# Variants of a minibinder against a Legionella SEC-C motif protein

The target was a putative SEC-C motif domain protein from Legionella.

Target sequence: MSLACPCGSQIPYLNCCGLYIEQSQDAPTPEKLMRSRYTAYTKSNIAYIKATMRGNPLVHFDEVEVKNWANESKWINLEIIDTYPEFQHQDCQFVEFIASFELNGLIKFLHEKSEFRKYQGKWFYTEALEPRQARKPTLSRNRPCPCGSSKKYKSCHGRRD

Starting binder: MSDDGLDEKERRSYEAARRAGERLLALLERPESADDLDDDVDEAFEELLRYVGPLIGMGFRARYGRRAARRDDGLEAMRAFTRKFLRDLD

Predicted complex (target, then binder):
């Protein structure tokens, strides 16, 4: 079955993040890796999340706590804001994103600039940085809901009742 | 990858994380004679959380953050967490 990828690409999962999560292909770019890590959170695939990080985040990774948090969150949308390389390093790039999720009935937003580094031809998440300017997700009541359902936000996750 | 495969930025990042943990631990081991210590502790804790990743940090903030630290056992819990953070870097 070809279900749309949770990462919001509008591509079937098995032809999108599923290439990296299910078929063990290496994500060819930091953006694709970030999309796959988000998708892994929506599926509570902690092993994939752990396997795609290096450095401080891996050193302090608590599988039980992350699994509990991923399970308690209802994931809504991933919005990629920008991608850019480190100035003199092709093996260090950044992805800025906003992840939206519902926790305890409230919609929350995570705005992060994530550092990715390439080691032996493979990309890893290595550090979280604060974005230079806080940004709100582009959530409009009359635009498609960020969950990927194709319903308008006001008729999906933006319902007031 | 060998020990020589650890790049300079990765090494500096571990050193920065260690300094953040050492700063927080030093603040937590001072006598509780000043209310302003809570603001310094909160600032140092937030700096430390930058090294664990934002998704994981949300859970740690809920368990060890400013509200949790105000309870009698909360400062000891944050102190124990900080010591573990430093040990994990060793």
């Amino acid at each position: 079955m070809s279900l749309a990828c949770p990462c919001g690409s509008q591509i079937p999962y098995l032809n999108c993040c599923g290439l990296y999560i299910e078929q063990s292909q290496d994500a060819p770019t930091p953006e694709k890796l970030m999309r796959s890590r988000y998708t892994a959170y929506t599926k509570s695939n902690i092993a994939y999340i752990k396997a795609t990080m290096r450095g401080n985040p891996l050193v302090h990774f608590d599988e039980v706590e992350v699994k509990n948090w991923a399970n308690e969150s209802k994931w809504i949308n991933l919005e990629i804001i920008d991608t850019y390389p480190e100035f003199q390093h092709q093996d260090c790039q950044f992805v800025e994103f906003i992840a939206s999720f519902e926790l305890n009935g409230l919609i929350k937003f995570l705005h992060e600039k994530s550092e990715f580094r390439k080691y032996q031809g493979k990309w890893f998440y290595t550090e979280a940085l604060e974005p230079r300017q806080a940004r709100k997700p582009t959530l409009s009541r009359n635009r498609p809901c960020p969950c990927g359902s194709s319903k308008k936000y006001k008729s999906c996750h933006g319902r007031r009742d | 990858m060998s020990d020589d495969g650890l790049d300079e930025k990765e090494r500096r990042s571990y050193e920065a994380a260690r300094r953040a943990g050492e700063r927080l631990l030093a603040l937590l081991e001072r006598p509780e004679s000043a209310d302003d210590l809570d603001d310094d502790v909160d600032e140092a804790f937030e700096e430390l959380l930058r090294y664990v990743g934002p998704l994981i940090g949300m859970g740690f903030r809920a368990r060890y953050g400013r509200r949790a630290a105000r309870r009698d056992d909360g400062l000891e819990a944050m102190r124990a967490f900080t010591r573990k953070f430093l040990r994990d870097l060793d």

All structures and outcomes here were predicted by computation, and none was measured in an experiment.

## E10I

E10, in the binder's first helix, formed a salt bridge with target R54. The E10I variant's predicted binding underperformed that of the starting design, which remained the template. No reliable pose emerged, probably because isoleucine could not pair with arginine's charge.

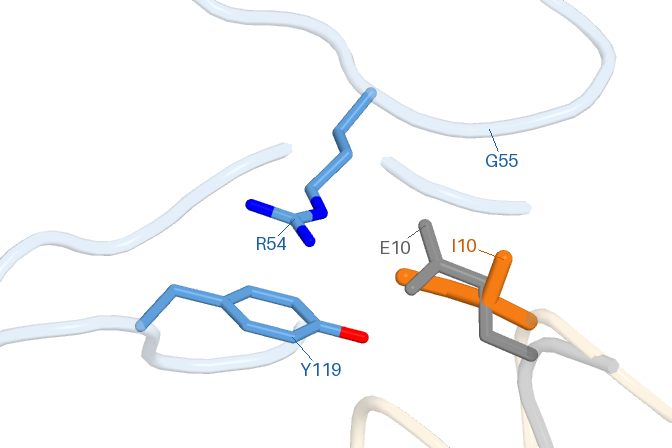
E10I laid onto the earlier pose, with the old side chain gray, the new one orange, and target R54, G55 and Y119 blue. The close-ups each come from a single predicted structure, whose polar contacts are dashed; a bond that most other predictions lack is treated as absent in the text.

## R50S, F60Y and T82V

Binder R50 (helix 2) grazed target A128, F60 (helix 3) grazed target E65, and T82 (helix 4) had no steady partner. Together the changes improved modelled binding and became the template.

Y60 hydrogen-bonded to the backbone of target H60 and D62, while S50 and V82 added no contacts. The new hydroxyl was a plausible contributor, though never tested alone.

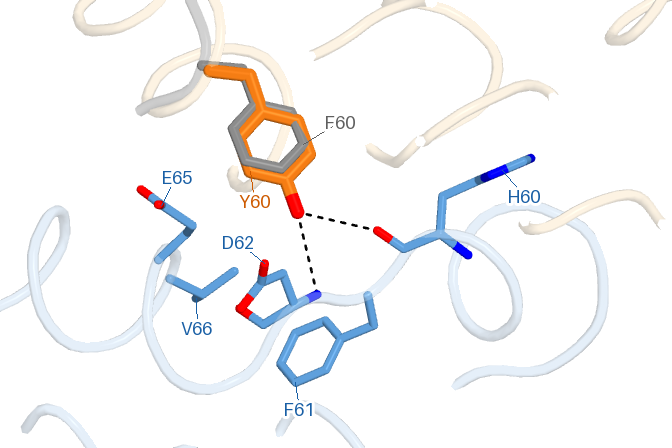
F60Y near target H60, D62 and E65, with the old binder laid onto the new pose.

## Y60I, R63L and F85Y

In helix 3, Y60 bonded to the target backbone and R63 paired with target E65; F85, in helix 4, rested against target H60. These changes were expected to lower affinity sharply. The binder could not be placed confidently, perhaps because two polar links were removed at once.

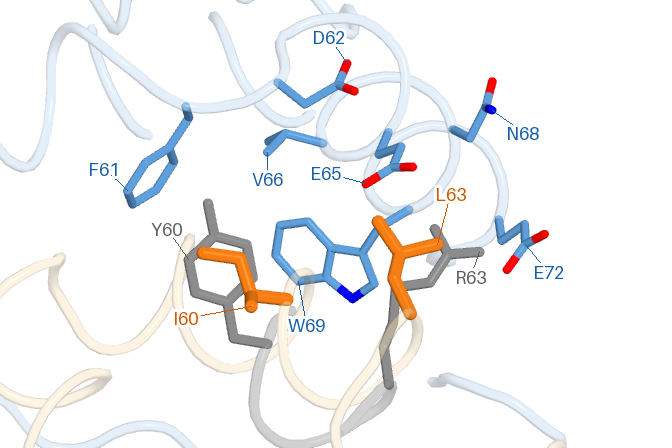
Y60I and R63L near target D62, E65 and W69.

## S50R

Binder S50 only brushed target A128. With arginine restored, engagement was predicted to be enhanced, and this variant became the template. R50 formed a salt bridge with target E130, suggesting that a long, positive side chain reached an acidic partner that serine could not.

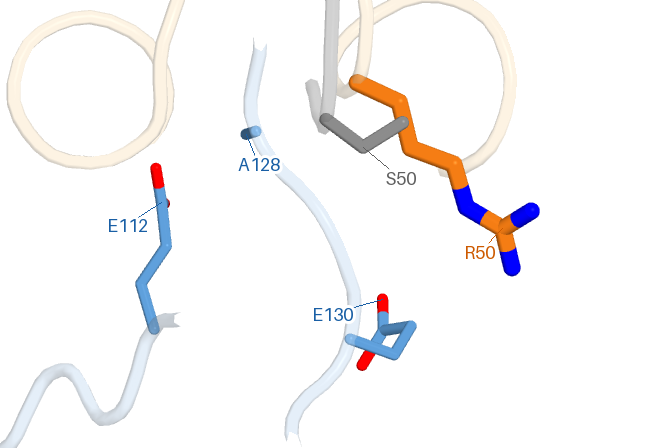
S50R near target E112, A128 and E130.

## S13T, Y51G and R63K

Target N56 was held by hydrogen bonds from S13 (helix 1) and packing from Y51 (helix 2), while binder R63 now only skimmed target E65. The variant's computed binding fell far below the template's. Its pose was uncertain; losing the tyrosine ring and adding a methyl at position 13 may both have disturbed the fit around N56.

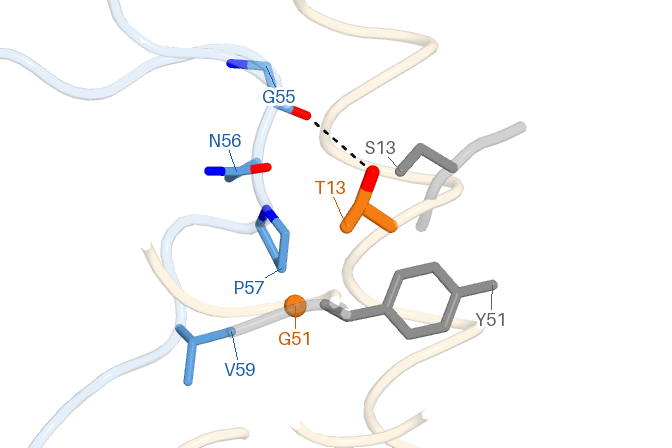
S13T and Y51G near target G55, N56 and P57.

## G53I, I56Y and F85Q

Binder loop residue G53 lightly touched target Y125, I56 (helix 3) nestled against target Y41, F61 and V66, and F85 met target H60. The combination greatly reduced predicted binding and left no dependable pose. The larger residues may have crowded the hydrophobic patch, while glutamine gave up an aromatic contact.

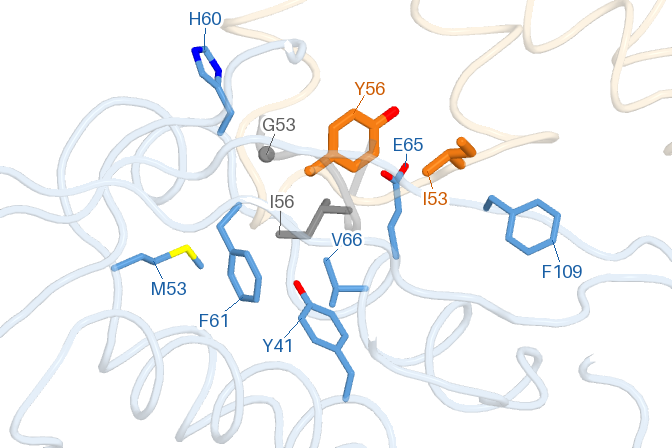
I56Y and G53I near target Y41, F61 and V66.

## Y14R

Y14, in helix 1, lay against target G55, N56 and V59. Y14R was expected to lower affinity substantially. No trustworthy arrangement was found, suggesting that the template's pose relied on the flat ring, which a flexible, charged chain replaced poorly.

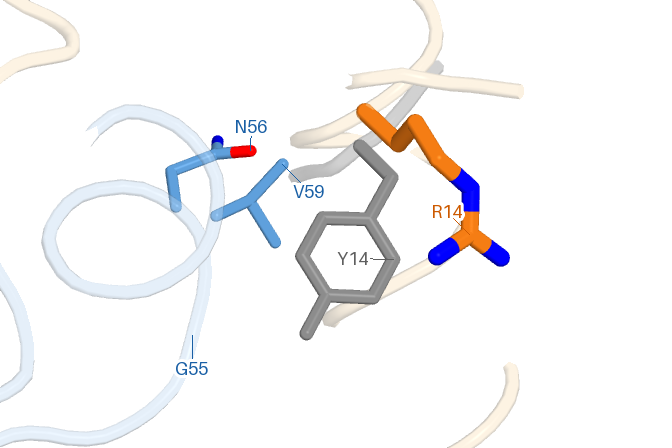
Y14R near target G55, N56 and V59.

## Y14E, M58R and D88E

Binder Y14 covered target G55, N56 and V59, and M58 (helix 3) contacted target W69, F101 and L110. D88 (helix 4) scarcely reached target V59 and H60. With these changes, modelled engagement was severely impaired. The pose was unresolved, and placing charges at two packing positions was the likely cost.

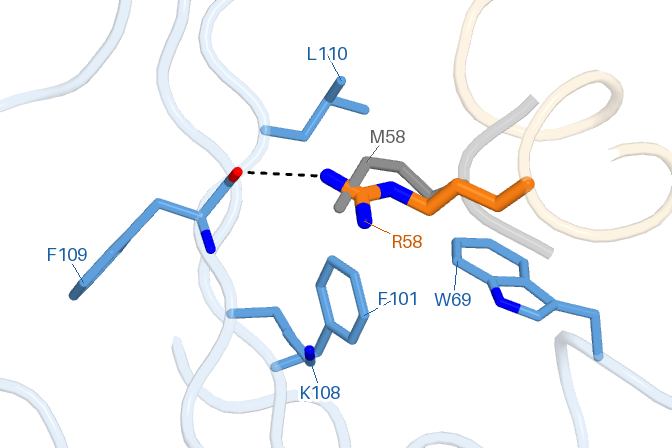
M58R near target W69, F101 and L110.

## K9R, S13L and Y64F

K9 (helix 1) paired with target E115 and E127, beside the target's like-charged R117. Binder S13 hydrogen-bonded to target N56, and Y64 (helix 3) to target E65. Predicted binding underperformed the template's by a wide margin, with no convincing pose. Arginine kept the charge, so the two lost hydroxyls were plausible causes, though neither was isolated.

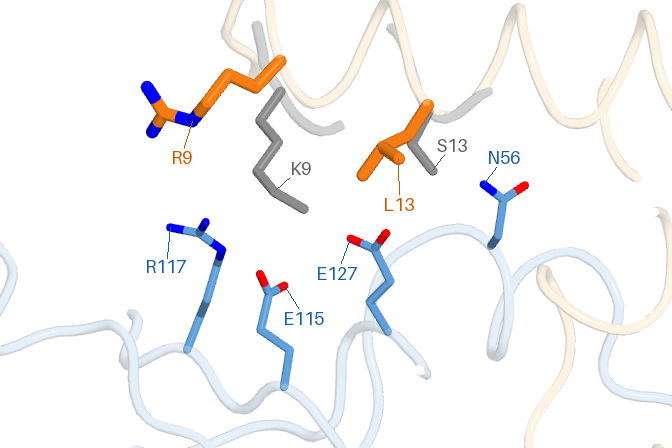
K9R and S13L laid onto the earlier pose, near target N56, E115, R117 and E127.

## Y14I, G53V and P54H

Binder Y14 sat on the target surface around N56, G53 brushed target Y125, and P54 (helix 3) leaned on target F97 and Y125. The effect on computed binding was a large reduction. New contacts could not be assigned. Replacing the adjacent glycine and proline may have reshaped the entry into helix 3, compounding the loss of Y14.

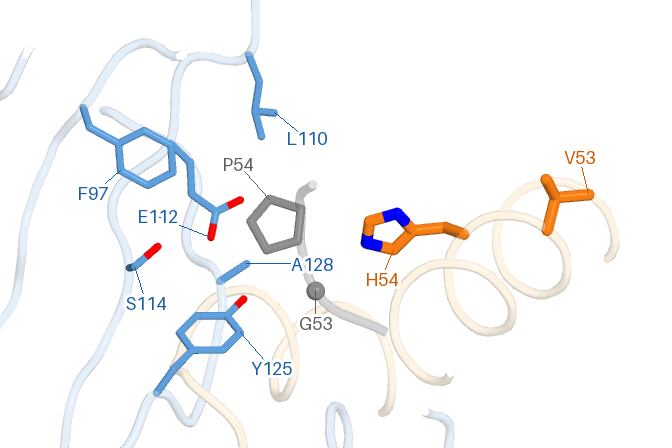
P54H and G53V laid onto the earlier pose, near target F97, L110 and Y125.

## L6F, K9I and Y64R

L6 (helix 1) touched target Y119, K9 bridged target E115 and E127, and Y64 bonded to target E65. These binder changes were expected to lower affinity steeply. No clear pose resulted. Isoleucine could not keep the lysine's salt bridges, although the other changes may also have mattered.

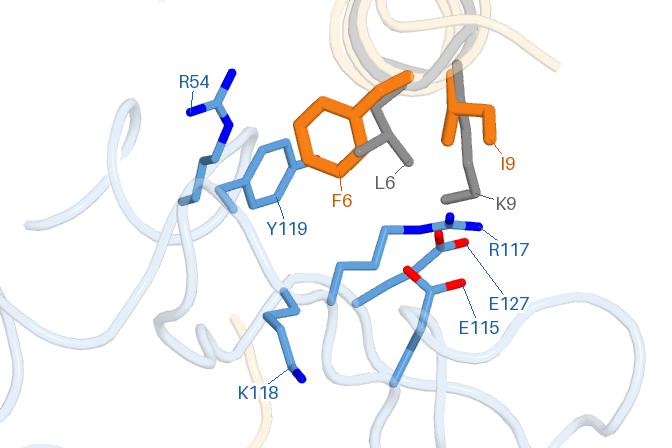
K9I and L6F laid onto the earlier pose, near target E115, Y119 and E127.

## Y14R, G53D and Y60F

Binder Y14 still contacted target G55, N56 and V59, G53 grazed target Y125, and Y60 now rested on target E65. With all three changed, engagement was predicted to be greatly enhanced, and the variant became the template.

The binder shifted. D53 hydrogen-bonded to target Y41 and lay against Y41, F61 and V66, while R14 hardly met target N56 and F60 had no steady contact. Binder S13 and R50 gained links to target E127, and L49 a backbone hydrogen bond to target R132, although binder residues 54 to 56 lost some packing.

Y14R alone had been harmful, so its effect depended on context. D53 may have supported a pose that no longer needed the ring at position 14, but no variant isolated it.

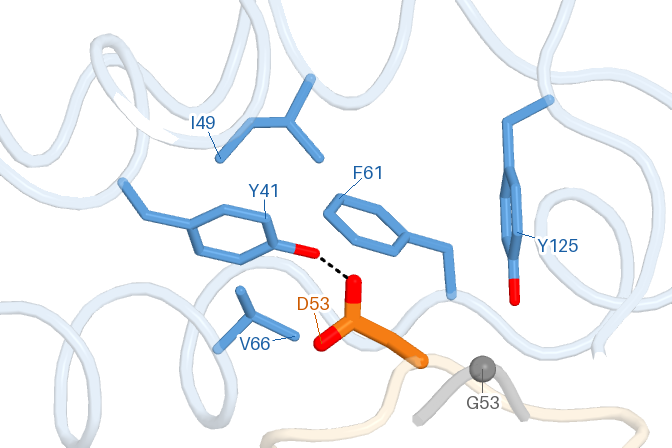
G53D near target Y41, F61, V66 and Y125.

## V52Y

Binder loop residue V52 touched target H60 and made a backbone hydrogen bond with target R132. The V52Y variant's modelled binding greatly underperformed the template's.

Y52 still met H60, but the pose moved. Despite some new contacts, binder residues 49 and 52 lost their bonds to target R132, and S13 its bond to target E127. The ring was probably too bulky for the previous arrangement.

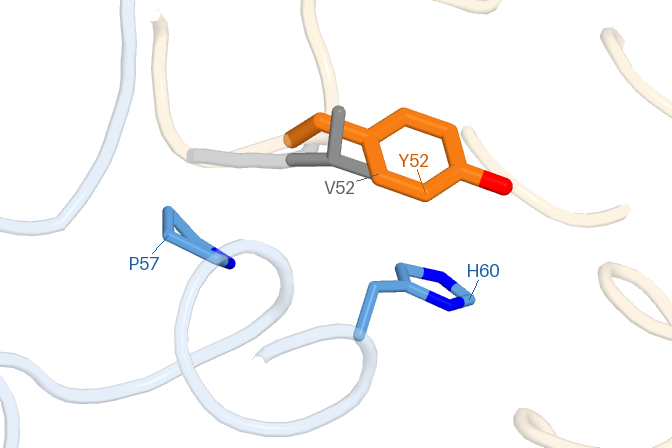
V52Y near target P57 and H60.

## L49Q

L49, in helix 2, shared a backbone hydrogen bond with target R132. L49Q strongly reduced predicted binding and gave no reliable pose. The contacts did not explain this, since glutamine has the same backbone.

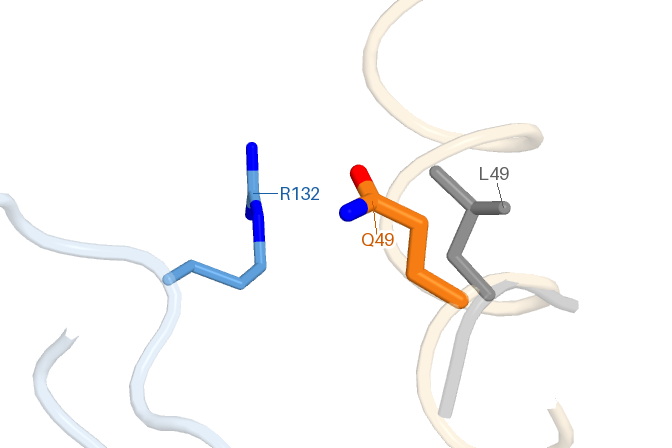
L49Q beside target R132.

## M58G

Binder M58 fitted against target W69, F101 and L103. M58G was expected to lower affinity greatly, and the binder's placement became uncertain. Glycine presumably left this hydrophobic patch uncovered and may have loosened helix 3.

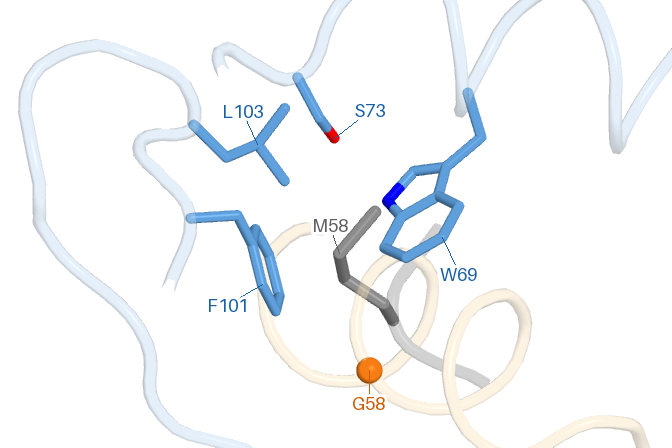
M58G near target W69, F101 and L103.

## What the predictions favored

The best design carried Y14R, G53D and T82V, with R50 and F60 back as they began. It was predicted to bind far better than the start.

Final binder: MSDDGLDEKERRSREAARRAGERLLALLERPESADDLDDDVDEAFEELLRYVDPLIGMGFRARYGRRAARRDDGLEAMRAFVRKFLRDLD

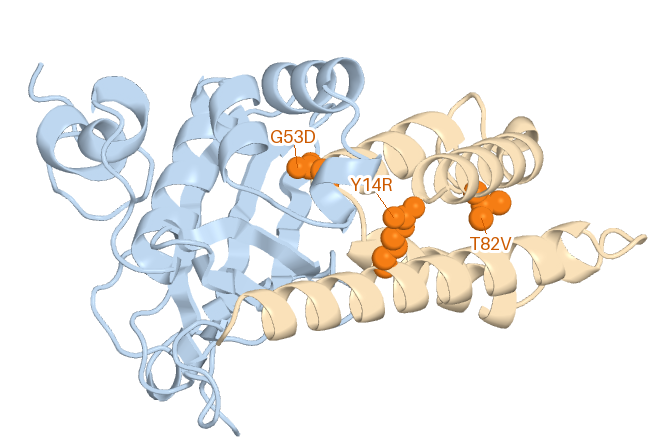
The final complex, with the target pale blue, the binder pale orange and side chains differing from the start as orange spheres.

The predictions favored a hydrophobic center, with binder P54, L55, I56 and M58 covering the target surface around Y41, V66, W69, F101 and L110. Around it they favored complementary charges: binder K9, E10, R50 and R63 facing target E115, R54, E127 and E65, respectively. Small polar residues completed the fit, with binder S13 bonding to target N56 and E127, and D53 to target Y41.

Single changes gave the clearest support for glutamate at 10, leucine at 49, arginine at 50, compact valine at 52 and methionine at 58. The predictions disfavored removing salt bridges, putting a bulky ring at 52 or stripping the side chain from 58. Replacing Y14 was tolerated only alongside G53D and Y60F, in the shifted pose.